# Mutational analysis of a minibinder against a Methanosarcinales phosphoesterase

The target is a phosphoesterase from Methanosarcinales.

Target sequence: MIGILSDSHDNITALETAVDFFNDEKVELVLHAGDVVSPFMAKTLSKLDCPFKISFGNNDGDRITLQKRTSEVGGTAEDFIDIVYRKKRIGMVHGTNQAIVGALIRSDIFDIVISGHTHTPLVNRTKTLHINPGEVSGVLTGKKTVALLDQDELRAEIITL

Starting binder sequence: QPSPSFKFTQEDFEDFKRMLRYKFTTPEGSKMQARLRMFNVSPYMTKEQLKEAEALYKELMAQ

Backbone model:
């Protein structure tokens, strides 16, 4: 089980709620599709009981400090996350450029593609499972959402917090 | 309501101020981001920090 979130935009309280939810669900990995914004948000992510990884978003304006704070607490932060987890290949990018998201999906390299940026939750299954968890912050849609991914079954669920 | 378990330190406040000056691709986008972050983070500030943050925010909004 993988926890997926995005677009937390300095909403400390909402991010803490998401962390508590993922710990209660006992997820084994958390993937954050970016727009964390302030480096101190790594402190909230450090309360996860599992490893986590961030892909940088367009509003992650101090990437060097965010990467440093993230590394200090055992996470990673990069422009593009490409991992193999339980024999599934996962690609994650924030998706500021939607053409990149489309190219990843059409490549047939990835079992799962994760994106953020639009703040709109999406689960779309073709040959590739495409997940956008929506926004943790709730600032654009009024809804605070995350996703749970069963990577073995290639199944995802959008959770309203 | 701010979380009582989140300890918002002076270092965190310095990060907040630095990121408040971040310029998005348009002036409107930058002002929107500053407004949203003030809303999200201000409940965690001391009275002195909030006074300083509000002064900086007003300066940025006047540009």
């Amino acid at each position: 089980m993988i926890g997926i979130l995005s677009d937390s935009h300095d909403n400390i309280t909402a991010l803490e709620t998401a962390v508590d939810f993922f710990n209660d669900e006992k997820v084994e990995l958390v993937l954050h599709a970016g727009d964390v914004v302030s480096p101190f948000m790594a402190k909230t992510l450090s309360k996860l009981d599992c490893p986590f990884k961030i892909s940088f978003g367009n509003n992650d304006g101090d990437r060097i400090t965010l990467q440093k704070r993230t590394s200090e607490v055992g996470g990673t932060a990069e422009d593009f996350i490409d991992i193999v987890y339980r024999k599934k290949r996962i690609g994650m990018v924030h998706g500021t450029n939607q053409a990149i998201v489309g190219a990843l999906i059409r490549s047939d390299i990835f079992d799962i593609v994760i994106s953020g940026h639009t703040h709109t939750p999406l689960v779309n299954r073709t040959k590739t499972l495409h997940i956008n968890p929506g926004e943790v912050s709730g600032v654009l849609t009024g809804k605070k959402t995350v996703a749970l991914l069963d990577q073995d079954e290639l199944r995802a669920e959008i959770i309203t917090l | 309501q701010p979380s009582p378990s989140f300890k918002f330190t002076q270092e965190d406040f310095e990060d907040f101020k630095r990121m408040l000056r971040y310029k998005f691709t348009t002036p409107e986008g930058s002002k929107m981001q500053a407004r949203l972050r003030m809303f999200n983070v201000s409940p965690y500030m001391t009275k002195e920090q909030l006074k300083e943050a509000e002064a900086l925010y007003k300066e940025l909004m006047a540009q």

All structures and binding effects described here are computed predictions, and experiments might show something different.

## F16M

Predicted binding strength for the F16M mutant seems lower than for the starting design, which serves as the reference until a mutant outranks it. Phe16, in the binder's first helix, only grazes target Asp10, Ser38 and Phe40, whereas methionine rests against Phe40. Meanwhile, binder Arg37 loses contact with target Val37, and binder Val41 with target Asp10. The ring may therefore help position the second helix.

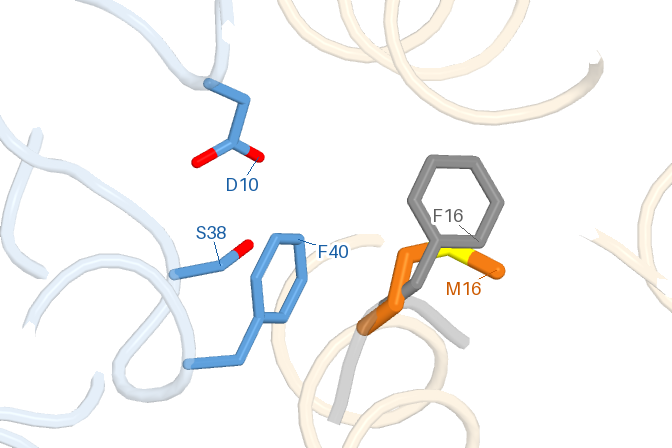
F16M near target Asp10, Ser38 and Phe40, with the old side chain in gray, the new one in orange and target residues in blue. Throughout, dashed lines are the polar contacts of just the one model drawn; some don't hold up in repeat predictions, and the text doesn't count them.

## F6N and R18I

Taken together, F6N and R18I are a predicted loss for binding. Phe6, in the binder's N-terminal loop, lies against target Ile12, Phe40 and Lys43, while the smaller, polar asparagine meets Lys47 instead. In the first helix, Ile18 gives up the salt bridge from Arg18 to target Asp62 and finds no lasting partner. Either the lost nonpolar cover or the lost charge pair could be responsible.

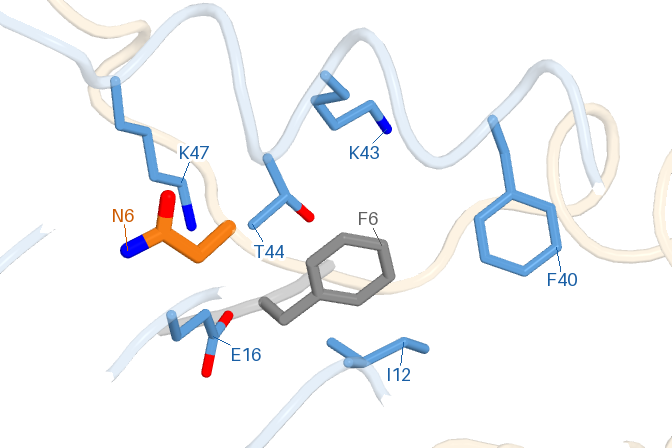
F6N among target Ile12, Phe40, Lys43 and Lys47.

## F24Y

The prediction for F24Y is that binding holds steady. Either ring at this position, in the loop between the binder's helices, leans on target Asn59. The added hydroxyl gains no hydrogen bond to the target, which may explain its lack of effect, and the reference is unchanged.

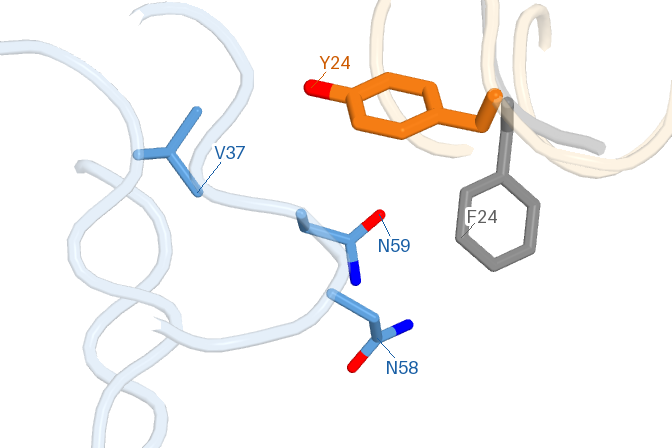
F24Y beside target Val37, Asn58 and Asn59.

## R37Q

Modelled binding strength for the R37Q mutant seems higher than for the reference. Arg37, in the binder's second helix, forms a salt bridge with target Asp10, hydrogen-bonds to Ser38 and touches Val37. Glutamine stays against Asp10 through a hydrogen bond, and binder Tyr22 replaces Phe24 against target Asn59. A compact amide may fit this polar site more easily than a long, charged side chain that is costly to strip of water. R37Q is carried forward.

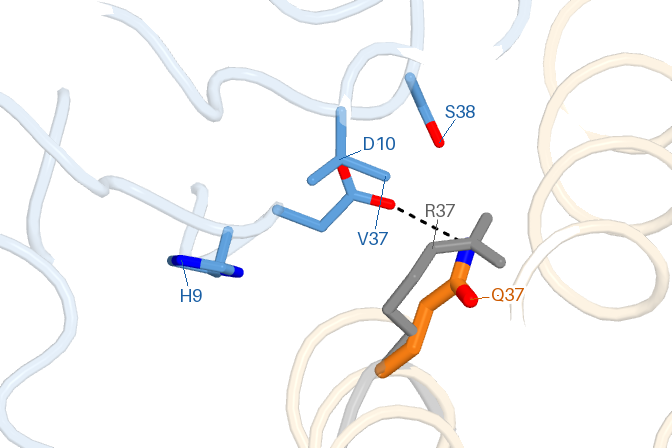
R37Q with target His9, Asp10, Val37 and Ser38.

## M19S and L36I

As modelled, M19S with L36I is a gain for binding. Met19, in the binder's first helix, spans target Val37, Ser38, Gly61 and Asp62. Serine keeps to Val37 and Ser38 and adds a hydrogen bond to the Val37 backbone, while binder Asp15 gains one to the backbone of target Phe40. In the second helix, Ile36 meets target Val139 as leucine does. A closer seating of the first helix is plausible, although the two mutations cannot be separated. Both enter the reference.

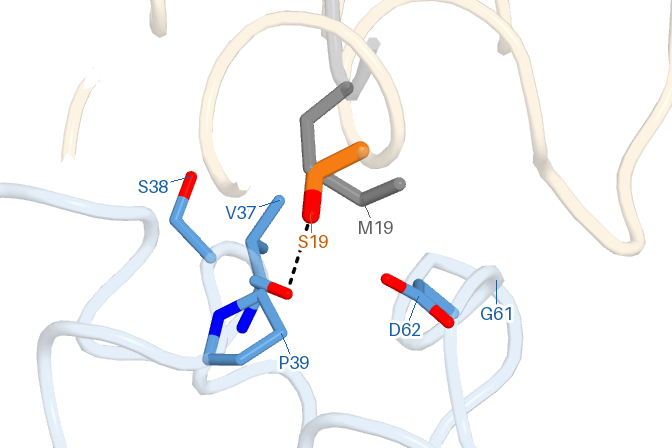
M19S near target Val37, Ser38, Gly61 and Asp62.

## F8I and D12N

For F8I with D12N, predicted binding deteriorates sharply. In the binder's N-terminal loop, Phe8 rests on target Phe40, which isoleucine scarcely reaches. Asn12, in the first helix, retains the aspartate's contact with Phe40 but cannot form its salt bridge to target Lys43. Binder Phe6 and Lys7 also lose hold of Lys43, suggesting that the pair loosens this whole patch.

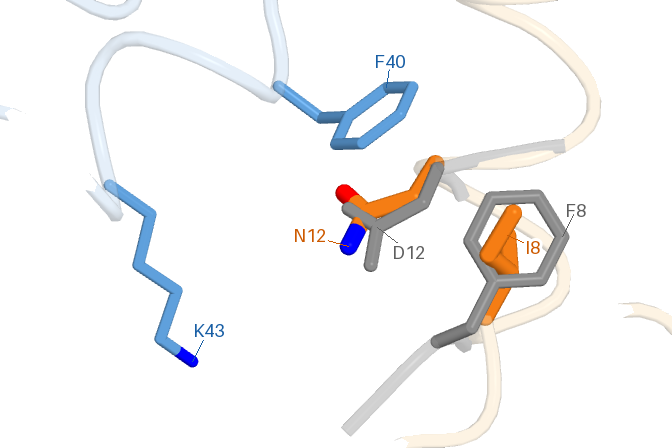
F8I and D12N beside target Phe40 and Lys43.

## D15V and V41Y

With D15V and V41Y, computed binding strength seems far lower than for the reference. Val15, in the binder's first helix, still covers target Pro39 and Phe40 but lacks the aspartate's hydrogen bond to the Phe40 backbone and its salt bridge to Arg69. In the second helix, Tyr41 hydrogen-bonds to target Asp10 and extends beyond valine's reach to Ile12, Ser38 and Met41. These extra contacts do not compensate, perhaps because the ring crowds the site or because the lost carboxylate matters more.

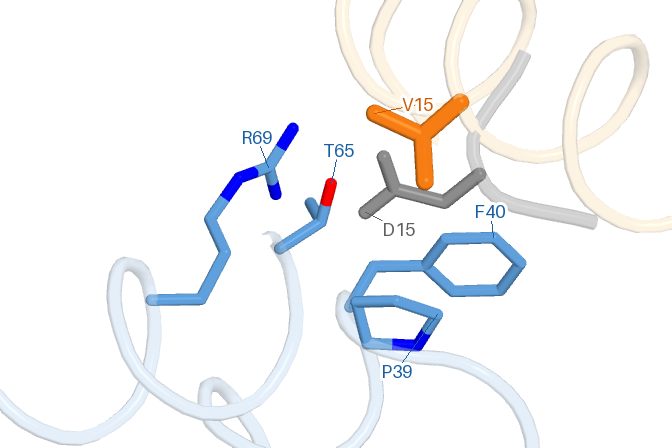
D15V with target Pro39, Phe40, Thr65 and Arg69.

## S3T and D15I

The combination of S3T and D15I reads as a loss for predicted binding. Thr3, near the binder's N-terminus, preserves the serine's hydrogen bond to target Glu16 and adds contact with Thr13. Binder Ile15, like valine, touches target Pro39 and Phe40 without the aspartate's polar bonds. Binder Ser19 also loses its bond to the backbone of target Val37. Position 15 is the likelier cause, though it is not changed alone.

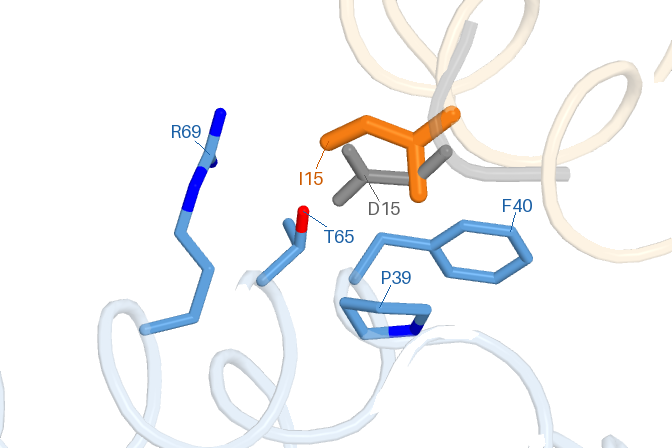
D15I with target Pro39, Phe40, Thr65 and Arg69.

## V41A

The expectation for V41A is that binding deteriorates. Binder Val41 sits against target Asp10 and Phe40, whereas alanine only brushes Asp10 and no longer reaches the ring. This single mutation suggests that valine's branched side chain fills a space a lone methyl group leaves open.

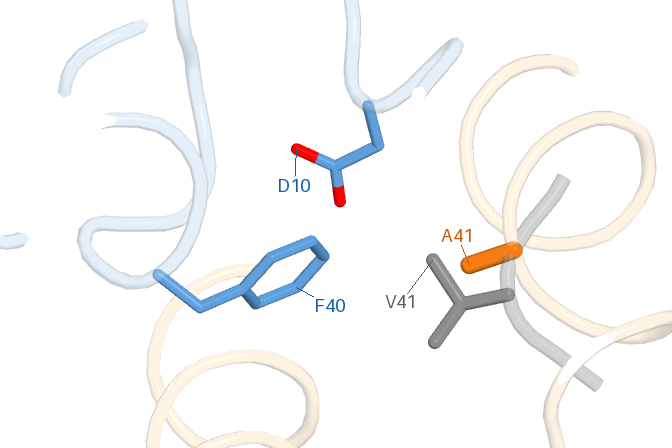
V41A next to target Asp10 and Phe40.

## K23Q

Predicted binding strength for the K23Q mutant seems level with the reference. In the binder's connecting loop, Lys23 lies along target Asn59, and glutamine hydrogen-bonds to that residue's backbone. Neighbouring binder Phe24, however, loses its backbone hydrogen bond with target Asn58 and its contact with Asp60. The changes may cancel, and Lys23 is retained.

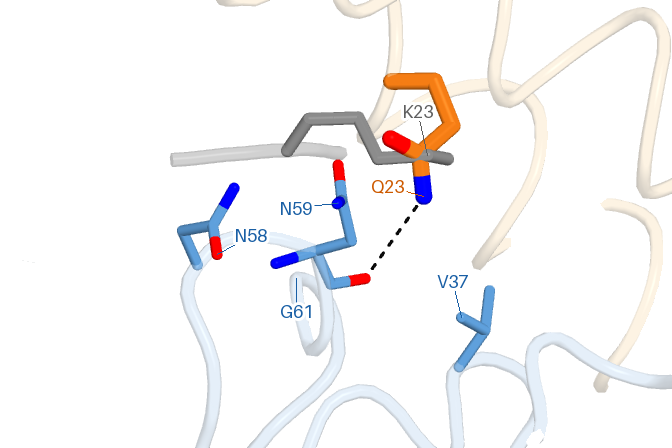
K23Q near target Val37, Asn58, Asn59 and Gly61.

## F24S and G29E

Together, F24S and G29E amount to a predicted gain for binding. Binder Phe24 spreads over target Asn58, Asp60, Gly61 and Arg63. Serine gives up that cover but hydrogen-bonds to Asn58, its backbone and Asn59, chemistry that plausibly suits this polar target loop. Glu29, in the binder's second helix, remains at the fringe of both asparagines. The contacts point to the serine, but this pair alone cannot establish that. Both mutations are carried forward.

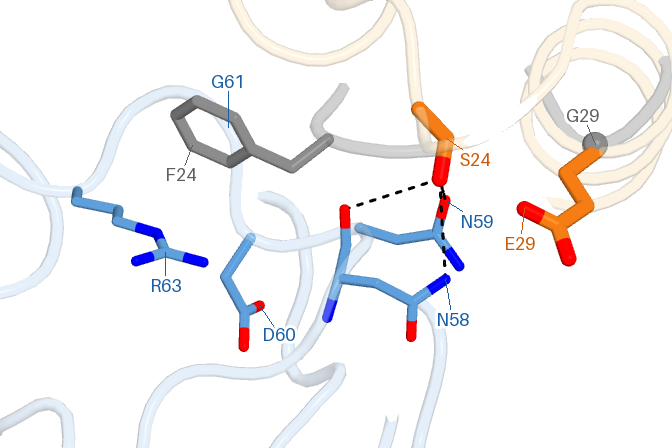
F24S and G29E along target Asn58, Asn59, Asp60, Gly61 and Arg63.

## R18Q and M32W

With R18Q and M32W, modelled binding holds steady. Binder Gln18 loses the arginine's salt bridge to target Asp62, but also removes a positive charge from beside target Arg69. In the second helix, Met32 hardly reaches target Leu140, while tryptophan lies across His9, Val139 and Leu140. The mutations may offset each other or may each matter little, and neither is kept.

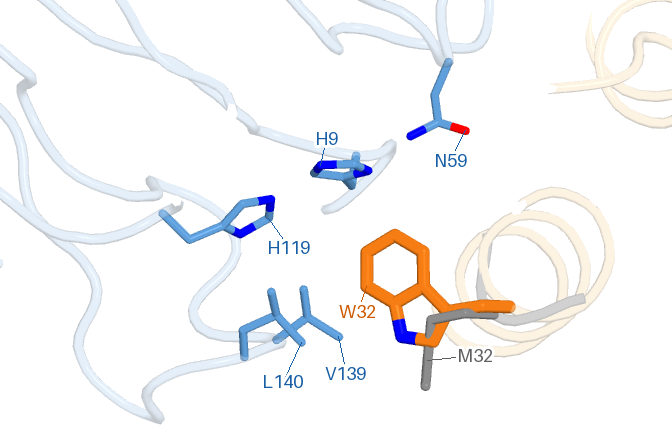
M32W among target His9, Val139 and Leu140.

## S19N

Computed binding strength for the S19N mutant seems lower than for the reference. Binder Asn19 hydrogen-bonds to the target backbone at Asp62 instead of Val37 and leaves Ser38. Binder Asp15, one helical turn away, loses both its contact and its hydrogen bond with target Phe40. Even this modestly larger side chain may prop the first helix away from the surface.

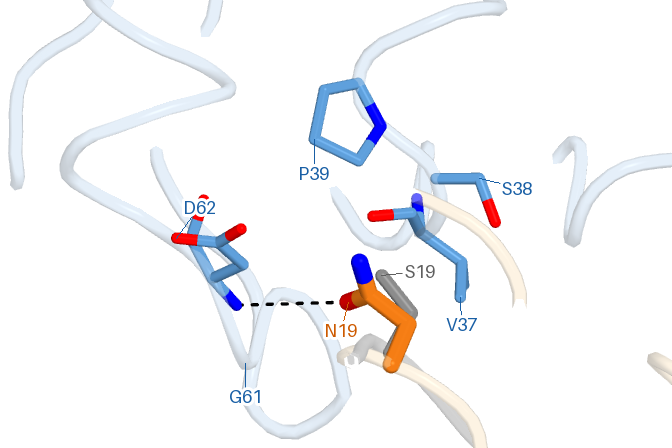
S19N near target Val37, Ser38 and Asp62.

## D15E and E29G

On the predictions, D15E with E29G makes no appreciable difference to binding. Binder Glu15 keeps the hydrogen bond to the backbone of target Phe40 and the salt bridge to Arg69, and also reaches Thr65. Returning binder position 29 to glycine removes only glancing contacts with target Asn58 and Asn59. The important interactions appear preserved, and the reference stands.

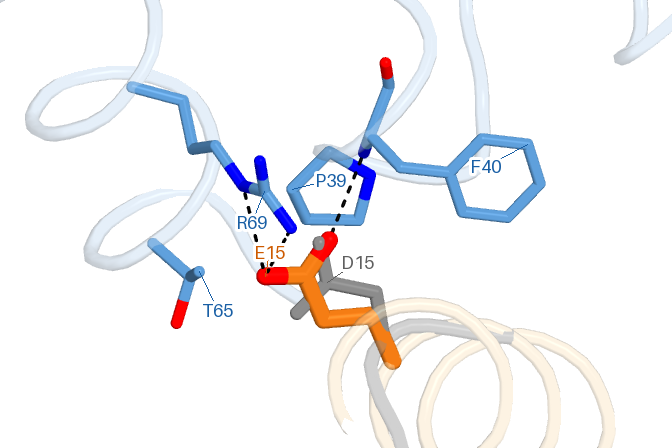
D15E with target Pro39, Phe40, Thr65 and Arg69.

## S19Q and Q33S

For S19Q with Q33S, binding is expected to deteriorate. Binder Gln19 hydrogen-bonds to the target backbone at Asn59, Gly61 and Asp62 rather than Val37, and binder Asp15 again loses packing against target Phe40. In the second helix, Ser33 still touches target Asn59 but lacks the glutamine's hydrogen bond to His9 and its contact with Val37. Excess length at position 19 and insufficient reach at position 33 could both contribute.

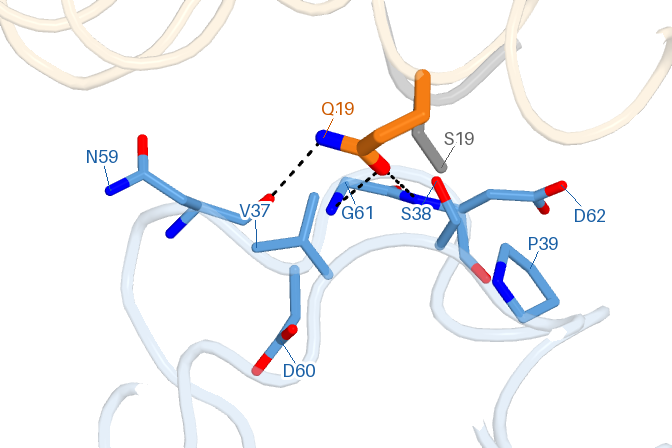
S19Q beside target Val37, Asn59, Gly61 and Asp62.

## F16V and Y22H

With F16V and Y22H, predicted binding strength seems lower than for the reference. Binder Val16 settles against target Phe40. His22, in the connecting loop, keeps the tyrosine's contacts with target Asn59 and Gly61 and adds a hydrogen bond to the Asn58 backbone. These local contacts do not explain the decline, but binder Ser19 disengages from target Val37 and Ser38. As with F16M, removing the ring may disturb the binder's shape, although Y22H cannot be excluded.

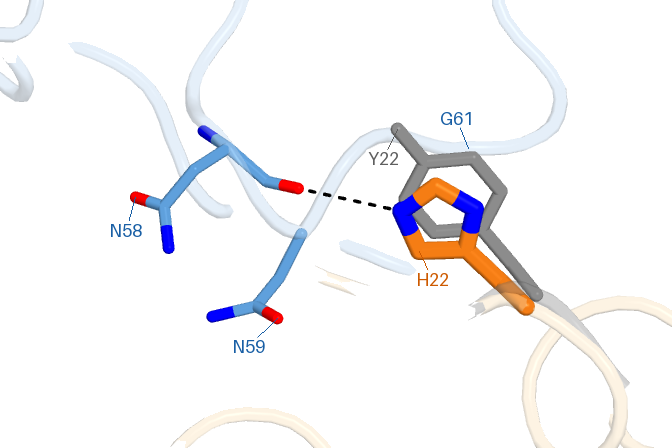
Y22H next to target Asn58, Asn59 and Gly61.

## R18T and N40L

The pairing of R18T and N40L is a computed loss for binding. Binder Thr18 touches target Asp62 without a salt bridge. In the second helix, Leu40 occupies the asparagine's place against target Asp10 and Asn11, but its side chain cannot hydrogen-bond to the His9 backbone. Because losing Arg18 is tolerated alongside M32W, the missing amide is a reasonable suspect, though neither mutation is isolated.

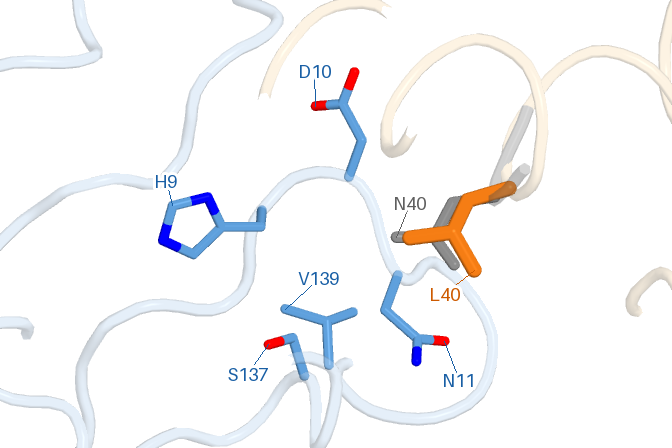
N40L near target His9, Asp10 and Asn11.

## D15E

For D15E alone, predicted binding holds steady, and aspartate stays in the reference. Binder Glu15 again bonds to target Arg69 and the Phe40 backbone, suggesting that the carboxylate matters more than side-chain length. Since the outcome is similar with or without E29G, binder position 29 appears to contribute little. This supports F24S as the main source of the predicted gain it shares with G29E.

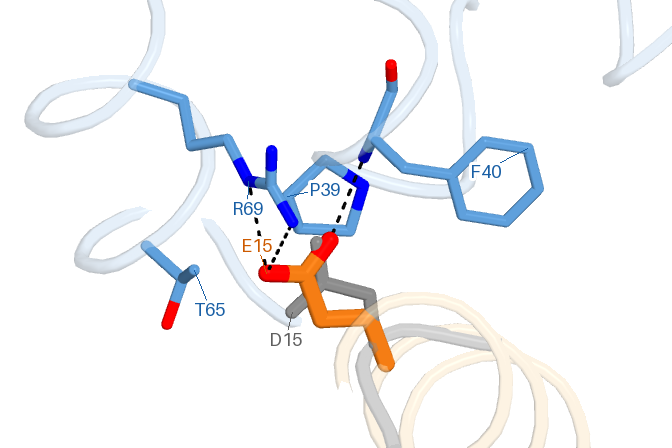
D15E beside target Pro39, Phe40, Thr65 and Arg69.

## V41E and Y44F

With V41E and Y44F, modelled binding strength seems far lower than for the reference. Binder Glu41 still touches target Phe40 but places a negative charge beside target Asp10. Further along the second helix, Phe44 meets target Ile12 just as tyrosine does. Binder Asp15 and Ser19 also lose their hydrogen bonds to the target backbone. Repulsion at position 41 is the most plausible cause, although a contribution from Y44F remains possible.

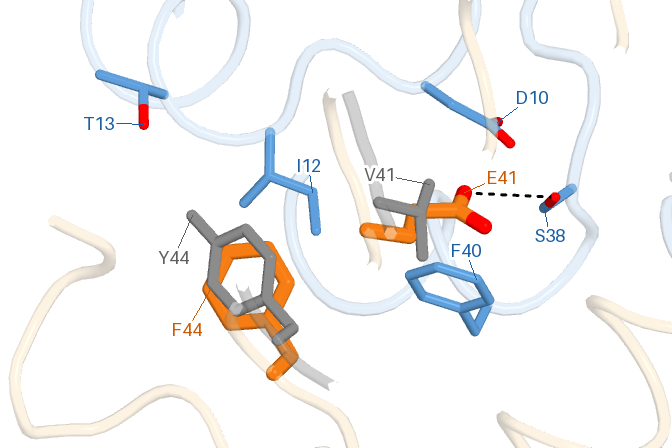
V41E and Y44F with target Asp10, Ile12, Thr13 and Phe40.

## The final design

The best design overall carries M19S, F24S, G29E, L36I and R37Q. It is predicted to bind far better than the starting design, and its interface is modelled with confidence.

Final binder sequence: QPSPSFKFTQEDFEDFKRSLRYKSTTPEESKMQARIQMFNVSPYMTKEQLKEAEALYKELMAQ

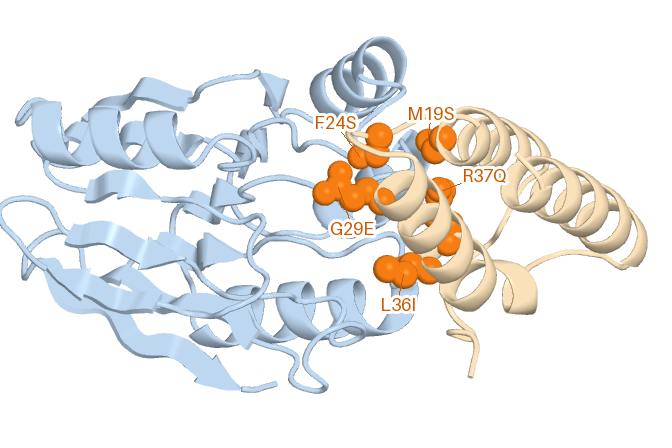
The final complex, with the target in pale blue, the binder in pale orange and side chains that differ from the start as orange spheres.

## What the target asks of a binder

The predictions favor nonpolar cover around target Phe40, flanked by acidic side chains. Binder Phe6, Phe8 and Val41 supply the cover, Asp12 pairs with target Lys43, and either aspartate or glutamate at binder position 15 engages target Arg69 and the Phe40 backbone. Binder Phe16 also appears worth keeping despite its light contact with the target.

Along the target's polar loops, the predictions favor hydrogen-bonding side chains of suitable length. Serine suits binder position 19, against the backbone of target Val37, and position 24, beside target Asn58 and Asn59. Near target His9 and Asp10, the preferred binder residues are the neutral amides Gln33, Gln37 and Asn40. Support is most direct at binder positions 15, 16, 19, 37 and 41, while the other preferences rest largely on paired mutations.

The predictions disfavor side chains larger than serine at binder position 19, arginine at 37, and nonpolar replacements at 15 or 40. Position 41 appears to need a compact hydrophobic residue, since mutants that make it smaller, much bulkier or acidic all have weaker predicted binding.